User: How can a small helical protein grip a surface that mixes exposed aromatic rings with charged side chains? The target is a DsrE family protein from Vibrionaceae.

Target sequence: MKCLQKLAVLWLMLVSSFAFAQSEQLVAEIISSDSPPVGVVFEVMEWEEGTFTGILNQISHFSDTLKAKHPNIEVAVVSHGSEQFALLKENQGSQSGVHDLTQSLVSNGISVEVCATHASWYGKDASDFADHVEVVERAPMAIRAYQEKGYVLIRM

Starting minibinder sequence: DEEIEKEIDELIEFFFDKDELEALKLAAYRLRRGEDEDDEALRALDRAMRRLRRAMLRFIAAQRRGGLGDPEAFKEMEKAAERARRELYRYANQ

Predicted structure:
């Protein structure tokens, strides 16, 4: 039946569309819009060792493509999972890739923010983080404040 | 225990945004009414949220015992929260 074959192909295309990373789809939608948001806030919550550099590279790429189409769009990064501790001063040597990428984002006007509340669970405070990192009291509240300003939240 | 429930609520707010919290409240209402009998996605969400609650209780217990957070318990909470979020979106998109 030709109709059944067309339905199966359409179903496979729909399934393939849902296989796209949500972050890539949201970025593409913003790029194609004539009415972009005020900004984008990227949330990072990652537990696997060694993945933070890849996530920061992807954020850098997304930021570049967003600003190429929408030069006035704002970009911020809020990291508040297990990965945020790569940004401690004591880890600058062992996590140099994460720190180099973070400094690059900051030099491009993109704040990289970590959670003091999460840090306090391990006896760390704001002064324990590298100088190029911004420390916010409560990451969920910082994200809500961005959203209230018109930023779109993109979970990485 | 009222203190433990407050700590659970704070952890839920740590992992879920405003819209996700609203969706969870609506799903909890349906669960209290027994409306999960014919809704596998709602049952899967309920199981994922129960796993998350257990992981949160383990993190809280370890923190109370040791005075500091337990990194491995936190990672287990992160995994459980991500699974619960995936089940929430699957449920919301049916």
């Amino acid at each position: 039946m030709k109709c059944l074959q067309k339905l199966a192909v359409l179903w496979l295309m729909l399934v393939s569309s849902f296989a796209f990373a949500q972050s890539e789809q949201l970025v593409a939608e913003i790029i194609s819009s004539d009415s972009p948001p005020v900004g984008v806030v990227f949330e990072v919550m990652e537990w696997e060792e060694g993945t933070f550099t890849g996530i920061l590279n992807q954020i850098s790429h997304f930021s570049d493509t967003l600003k190429a189409k929408h030069p006035n769009i704002e970009v911020a990064v809020v990291s508040h999972g297990s990965e945020q501790f790569a940004l401690l001063k004591e880890n600058q040597g062992s996590q140099s890739g994460v720190h180099d990428l973070t400094q690059s984002l900051v030099s491009n006007g993109i704040s990289v923010e970590v959670c003091a509340t999460h840090a306090s669970w391990y006896g760390k405070d704001a002064s324990d983080f590298a100088d190029h990192v911004e420390v916010v009291e409560r990451a969920p509240m910082a994200i809500r404040a961005y959203q209230e300003k018109g930023y779109v939240l993109i979970r990485m | 225990d009222e203190e433990i429930e407050k700590e659970i609520d704070e952890l839920i707010e740590f992992f879920f945004d405003k819209d996700e919290l609203e969706a969870l409240k609506l799903a909890a209402y349906r669960l209290r009414r027994g409306e999960d009998e014919d809704d596998e996605a709602l049952r899967a969400l309920d199981r994922a949220m129960r796993r998350l609650r257990r992981a949160m209780l383990r993190f809280i217990a370890a923190q109370r015992r040791g005075g500091l957070g337990d990194p491995e318990a936190f990672k287990e909470m992160e995994k459980a929260a991500e699974r619960a979020r995936r089940e929430l979106y699957r449920y919301a998109n049916q």

Model: It has to cover greasy surfaces without stranding polar groups away from water. All structures and binding changes here are computed by a model, not measured. Each design makes swaps in the binder and is compared with the reference, the best design so far.

User: The binder's K79 lies against target W47. Assess whether K79L damages predicted binding.

Model: It does; predicted binding suffers badly. The model cannot place this design reliably, so its contacts are unknown. Lysine's long, charge-tipped chain may suit the exposed ring better than branched leucine.

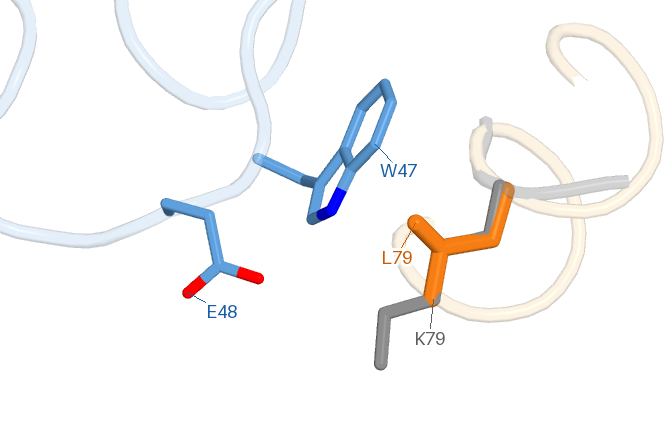
K79L near target W47 and E48, with the old side chain gray, the new one orange and target residues blue. Throughout, dashed lines are the polar contacts of just the one model drawn; some don't hold up in repeat predictions, and the text doesn't count them.

User: Binder F15, L68 and R85 touch target M45, Y122 and R155, respectively. Is F15M+L68R+R85N bad news for predicted binding?

Model: Yes, it falls sharply. No trustworthy arrangement emerges, and with three contacts altered together, no single swap can be blamed.

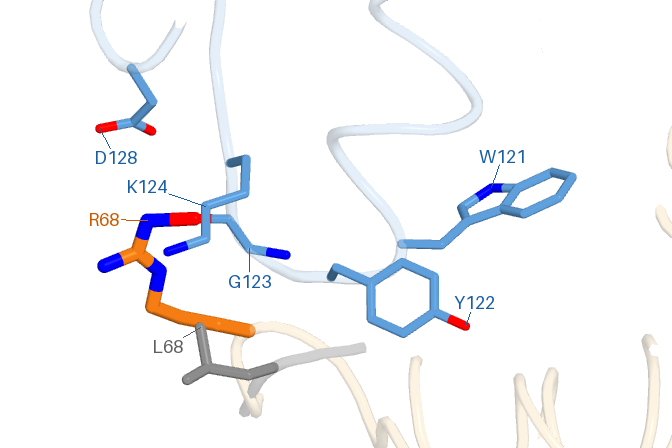
L68R near target W121, Y122 and G123.

User: Binder E78 rests on target W47 and hydrogen-bonds to S82, close to the target's E83. Is E78V predicted to bind more tightly than the reference?

Model: Yes, more tightly, and it becomes the reference. V78 keeps the W47 contact, while the hydrogen bonds go, as does a salt bridge from binder K75 to target E49. Removing an acid beside another acid, and offering the ring a nonpolar neighbor, probably outweighs those losses.

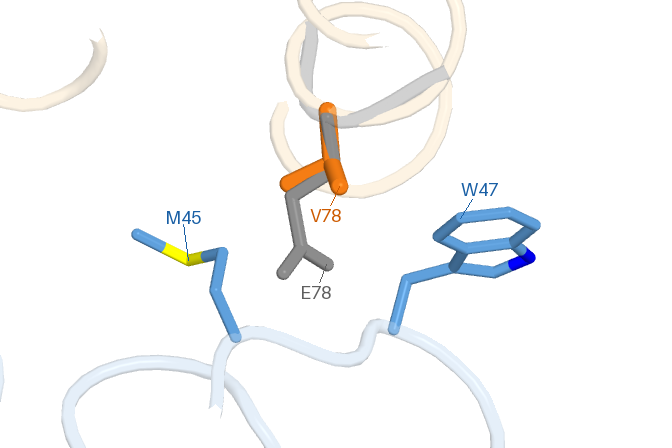
E78V beside target M45 and W47.

User: F14, in the binder's first helix, nestles among target M45, H80, H118 and W121. Does F14H give better predicted affinity?

Model: No, poorer affinity. H14 keeps all four neighbors and adds hydrogen bonds to H80, so the contacts don't explain the drop. Extra hydrogen bonds are no guarantee of a gain.

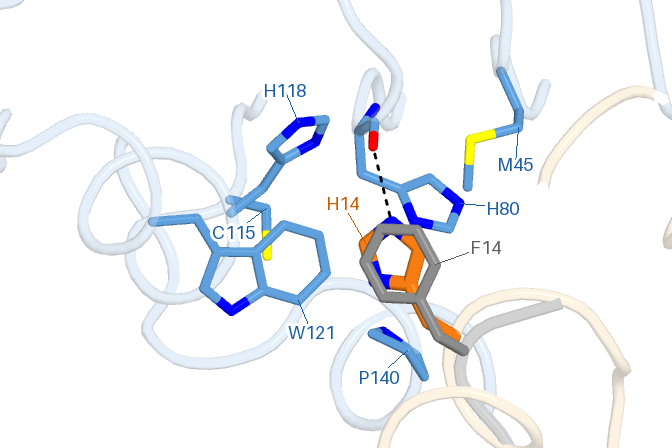
F14H among target M45, H80, H118 and W121.

User: Binder loop residue D17 forms a salt bridge with target R155, and binder Q63 grazes target W121. Tell me whether D17M+Q63R leaves predicted binding better or worse.

Model: Better, so both swaps join the reference. M17 gives up the bridge to lie against target P140, I143 and L153, while R63 settles onto W121. Covering a greasy patch could help, as could placing arginine against an aromatic ring, but their shares can't be separated.

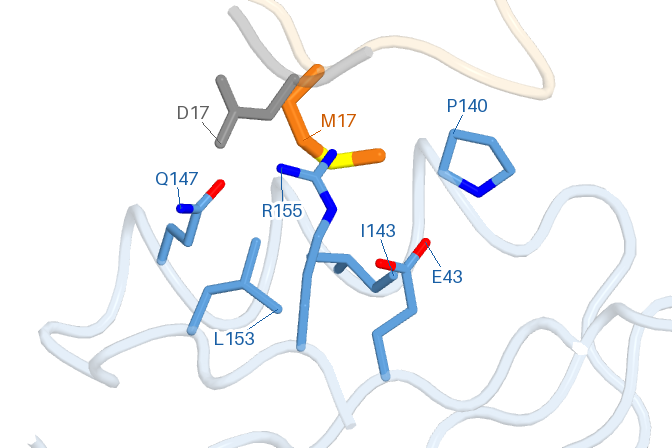
D17M near target P140, I143, L153 and R155.

User: R43, in the binder's third helix, has no lasting target contact. Assess whether R43Q damages predicted binding.

Model: It doesn't; predicted binding is stable. Q43 also stays clear of the target, which likely explains it. The reference stands.

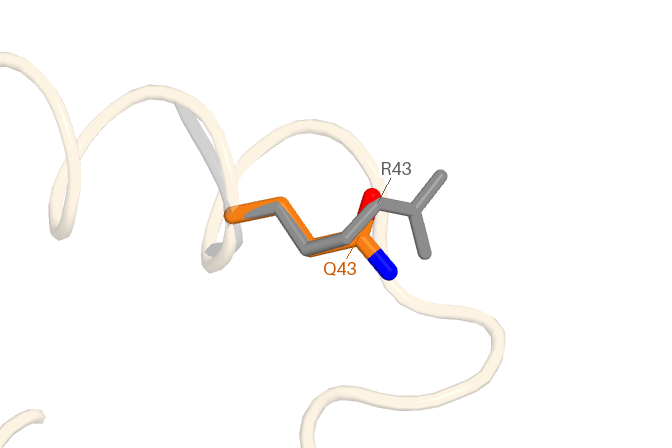
R43Q, with no target residue close enough to draw.

User: Y91, in the binder's fourth helix, also lacks a regular partner on the target. Is Y91W bad news for predicted binding?

Model: No, it's neutral news, and the swap is left out. W91 finds no partner either, and a larger ring presumably adds little with nothing to cover.

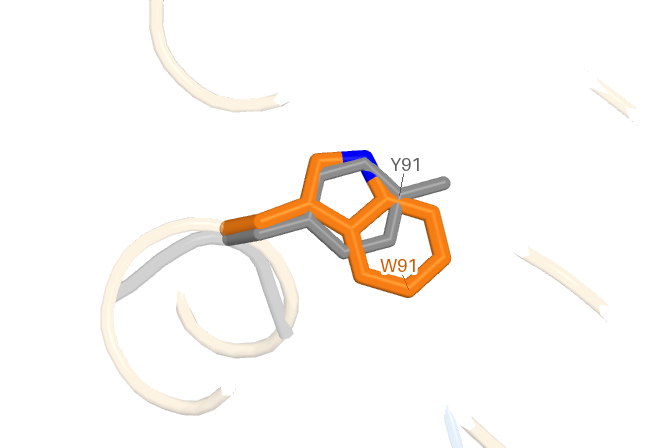
Y91W, with no target residue nearby.

User: Binder K18 leans on target R144. Is K18R expected to bind more tightly?

Model: No, about as tightly, so K18 stays. R18 gains a salt bridge to target E148 but holds its positive charge near R144. Attraction and repulsion may cancel.

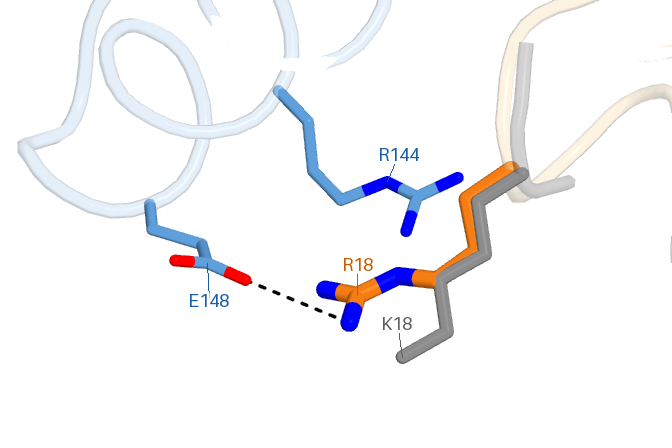
K18R beside target R144 and E148.

User: F74, in the binder's fourth helix, fits against target G81, H118 and W121. Does F74E give better predicted affinity?

Model: No, far poorer. E74 touches target W47, H118, W121 and Y122, hydrogen-bonding to H118 and Y122, but binder R63, K75 and V78 each lose a contact. Burying a charge among these rings probably costs more than the bonds repay.

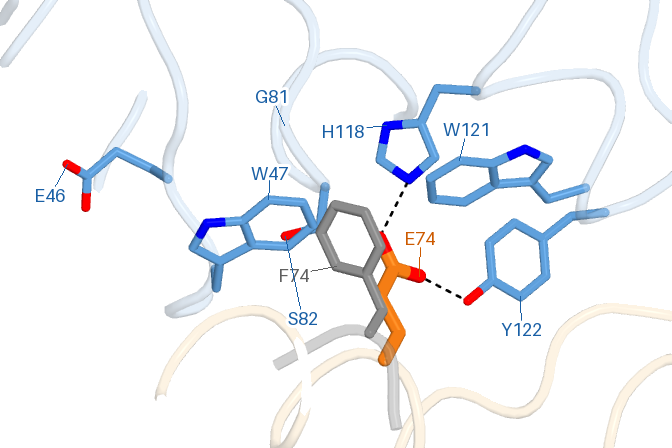
F74E among target W47, H118, W121 and Y122.

User: Binder E20 pairs with target R155, R63 lies on target W121, and F74 occupies that aromatic hollow. Tell me whether E20D+R63N+F74L leaves predicted binding better or worse.

Model: Much worse, with no dependable model of the complex. All three side chains shrink and might fall short of their partners, but the culprit is unclear.

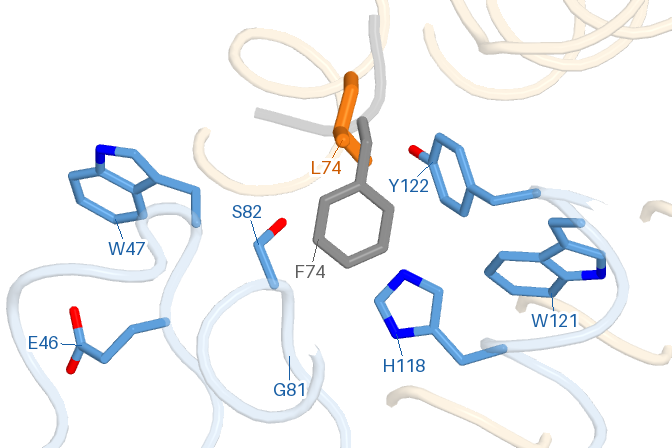
F74L near target W47, H118 and W121, overlaid on the reference's pose.

User: In a binder loop, G69 makes a backbone-to-backbone hydrogen bond with target W121, and D70 brushes target Y122. Assess whether G69D+D70N damages predicted binding.

Model: It does; predicted binding suffers. Neither new residue keeps hold of the target. Binder P71 also leaves Y122, while L68 picks up W121. The loop seems to shift and forfeit its backbone bond, though either swap could be responsible.

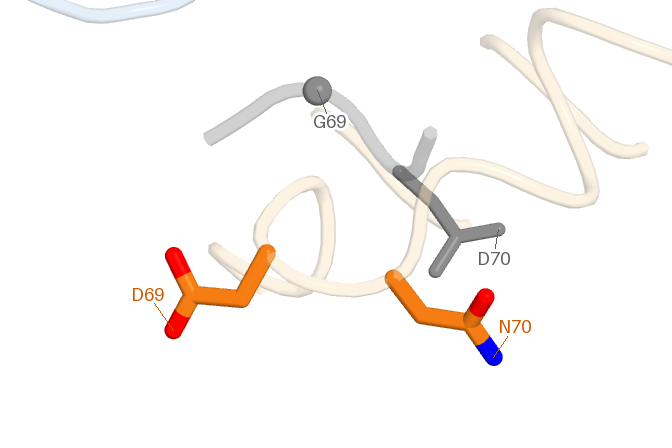
G69D+D70N, with no target residue close enough to show.

User: E20, in the binder's second helix, has that salt bridge to target R155. Is E20L bad news for predicted binding?

Model: Yes, it suffers greatly. L20 makes no persistent contact. Leucine cannot pair with arginine's charge, so this lone swap suggests the bridge matters.

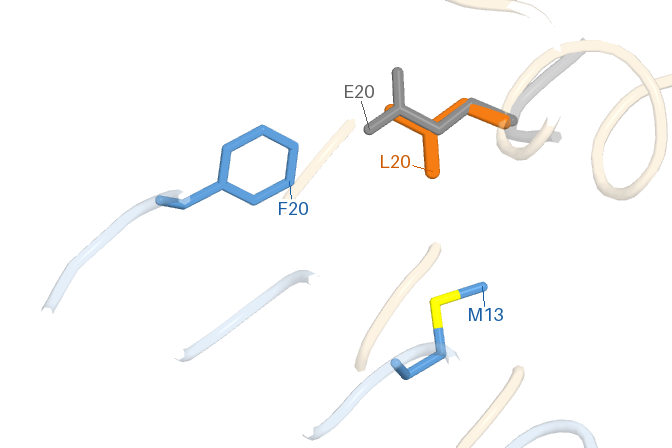
E20L, with target M13 and F20 drawn.

User: Binder R85 presses against target R155 despite their matching charges. Is R85D predicted to bind more tightly?

Model: No, far less tightly. D85 forms a salt bridge with R155, yet binder M17 loses target P140. The contacts don't fully explain so large a drop. Perhaps the long arginine supplies packing that a short side chain cannot.

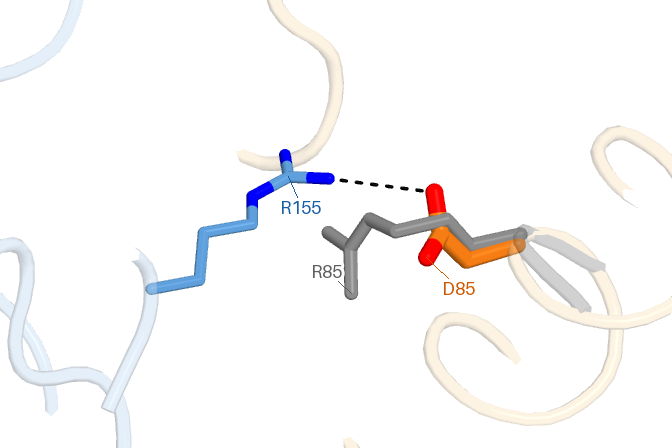
R85D beside target R155.

User: Binder F14 touches target M45, H80, H118 and W121; M17 covers target P140, I143 and L153; and G69 bonds to target W121's backbone. Does F14D+M17T+G69A give better predicted affinity?

Model: Yes, better affinity, making this the reference. D14 hydrogen-bonds to H80 and touches P140, while T17 only skims the target. A69 keeps the backbone bond and adds contact with target W121 and Y122. Elsewhere, binder E13 reaches P140, F74 trades target G81 for M45, and V78 leaves M45. Alanine's added packing may help, but no swap is isolated. H14 also bonded to H80 and fared worse, so that bond alone is an unlikely explanation.

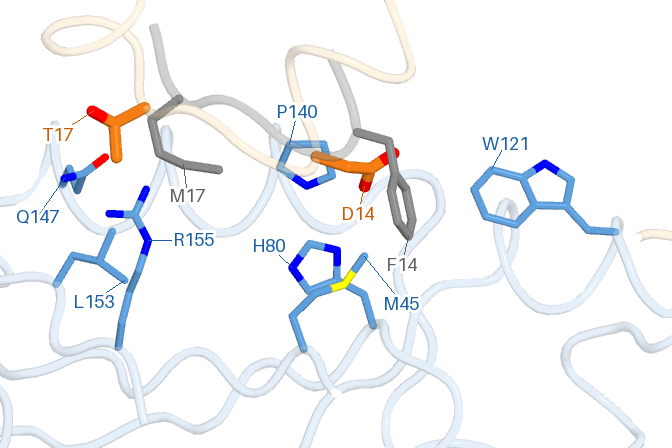
F14D and M17T near target M45, H80, P140 and L153.

User: E35 sits in a binder loop without a consistent target contact. Tell me whether E35I leaves predicted binding better or worse.

Model: Neither; it looks about equal, so E35 remains. I35 doesn't engage the target either, so the lost charge probably matters little.

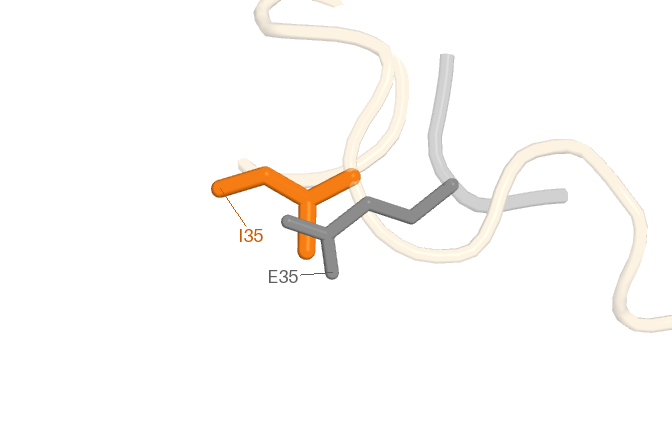
E35I, with no target residue in range.

User: Neither D19, in the binder's second helix, nor its Y91 holds onto the target. Assess whether D19E+Y91W damages predicted binding.

Model: It doesn't; predicted binding is stable, and the reference is unchanged. E19 just grazes target Q147 and W91 again finds no partner, apparently too little to register.

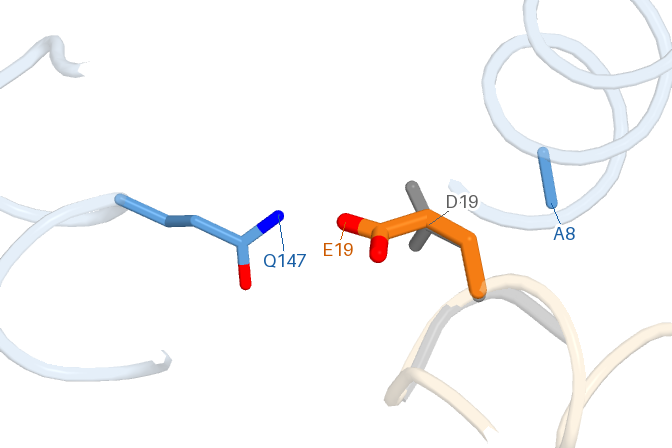
D19E, with target A8 and Q147 drawn.

User: Which design comes out best, and what does this target want?

Model: The best carries F14D+D17T+Q63R+G69A+E78V relative to the start. It is predicted to bind far better, with a confidently modelled interface.

Final sequence: DEEIEKEIDELIEDFFTKDELEALKLAAYRLRRGEDEDDEALRALDRAMRRLRRAMLRFIAARRRGGLADPEAFKEMVKAAERARRELYRYANQ

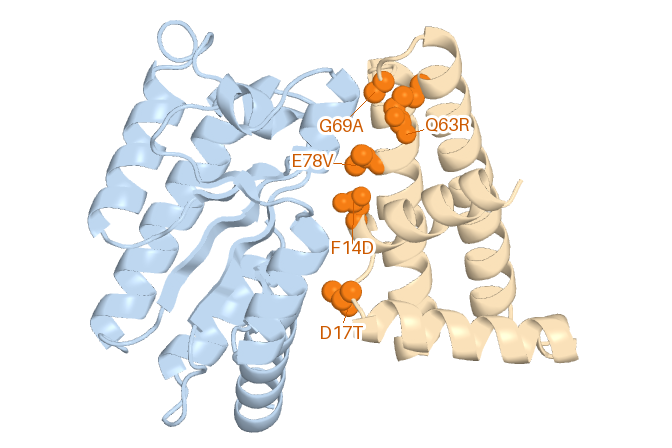
The final complex, with the target pale blue, the binder pale orange and side chains changed from the start as orange spheres.

The predictions favor covering the target's exposed rings. Binder F74 offers a large nonpolar side chain to target M45, W47, H118 and W121. Target W47 also takes a small hydrophobic residue at binder position 78 and the long chains of K75, K79 and E82. Around target W121 and Y122 sit binder L11, F59, R63, L68 and P71, with a small residue at 69 preserving the backbone bond. Binder F15 covers target M45.

At target R155, the predictions favor glutamate at binder position 20 and arginine at 85, despite the latter's like charge. Binder D14 and T17 are accommodated, though their individual worth is unknown.

The swaps to avoid, on these predictions, are an acid at binder position 74, 78 or 85, leucine at 20 or 79, histidine at 14, and G69D+D70N together. Swaps away from the interface change little, and a new hydrogen bond or salt bridge is not enough by itself to improve predicted binding.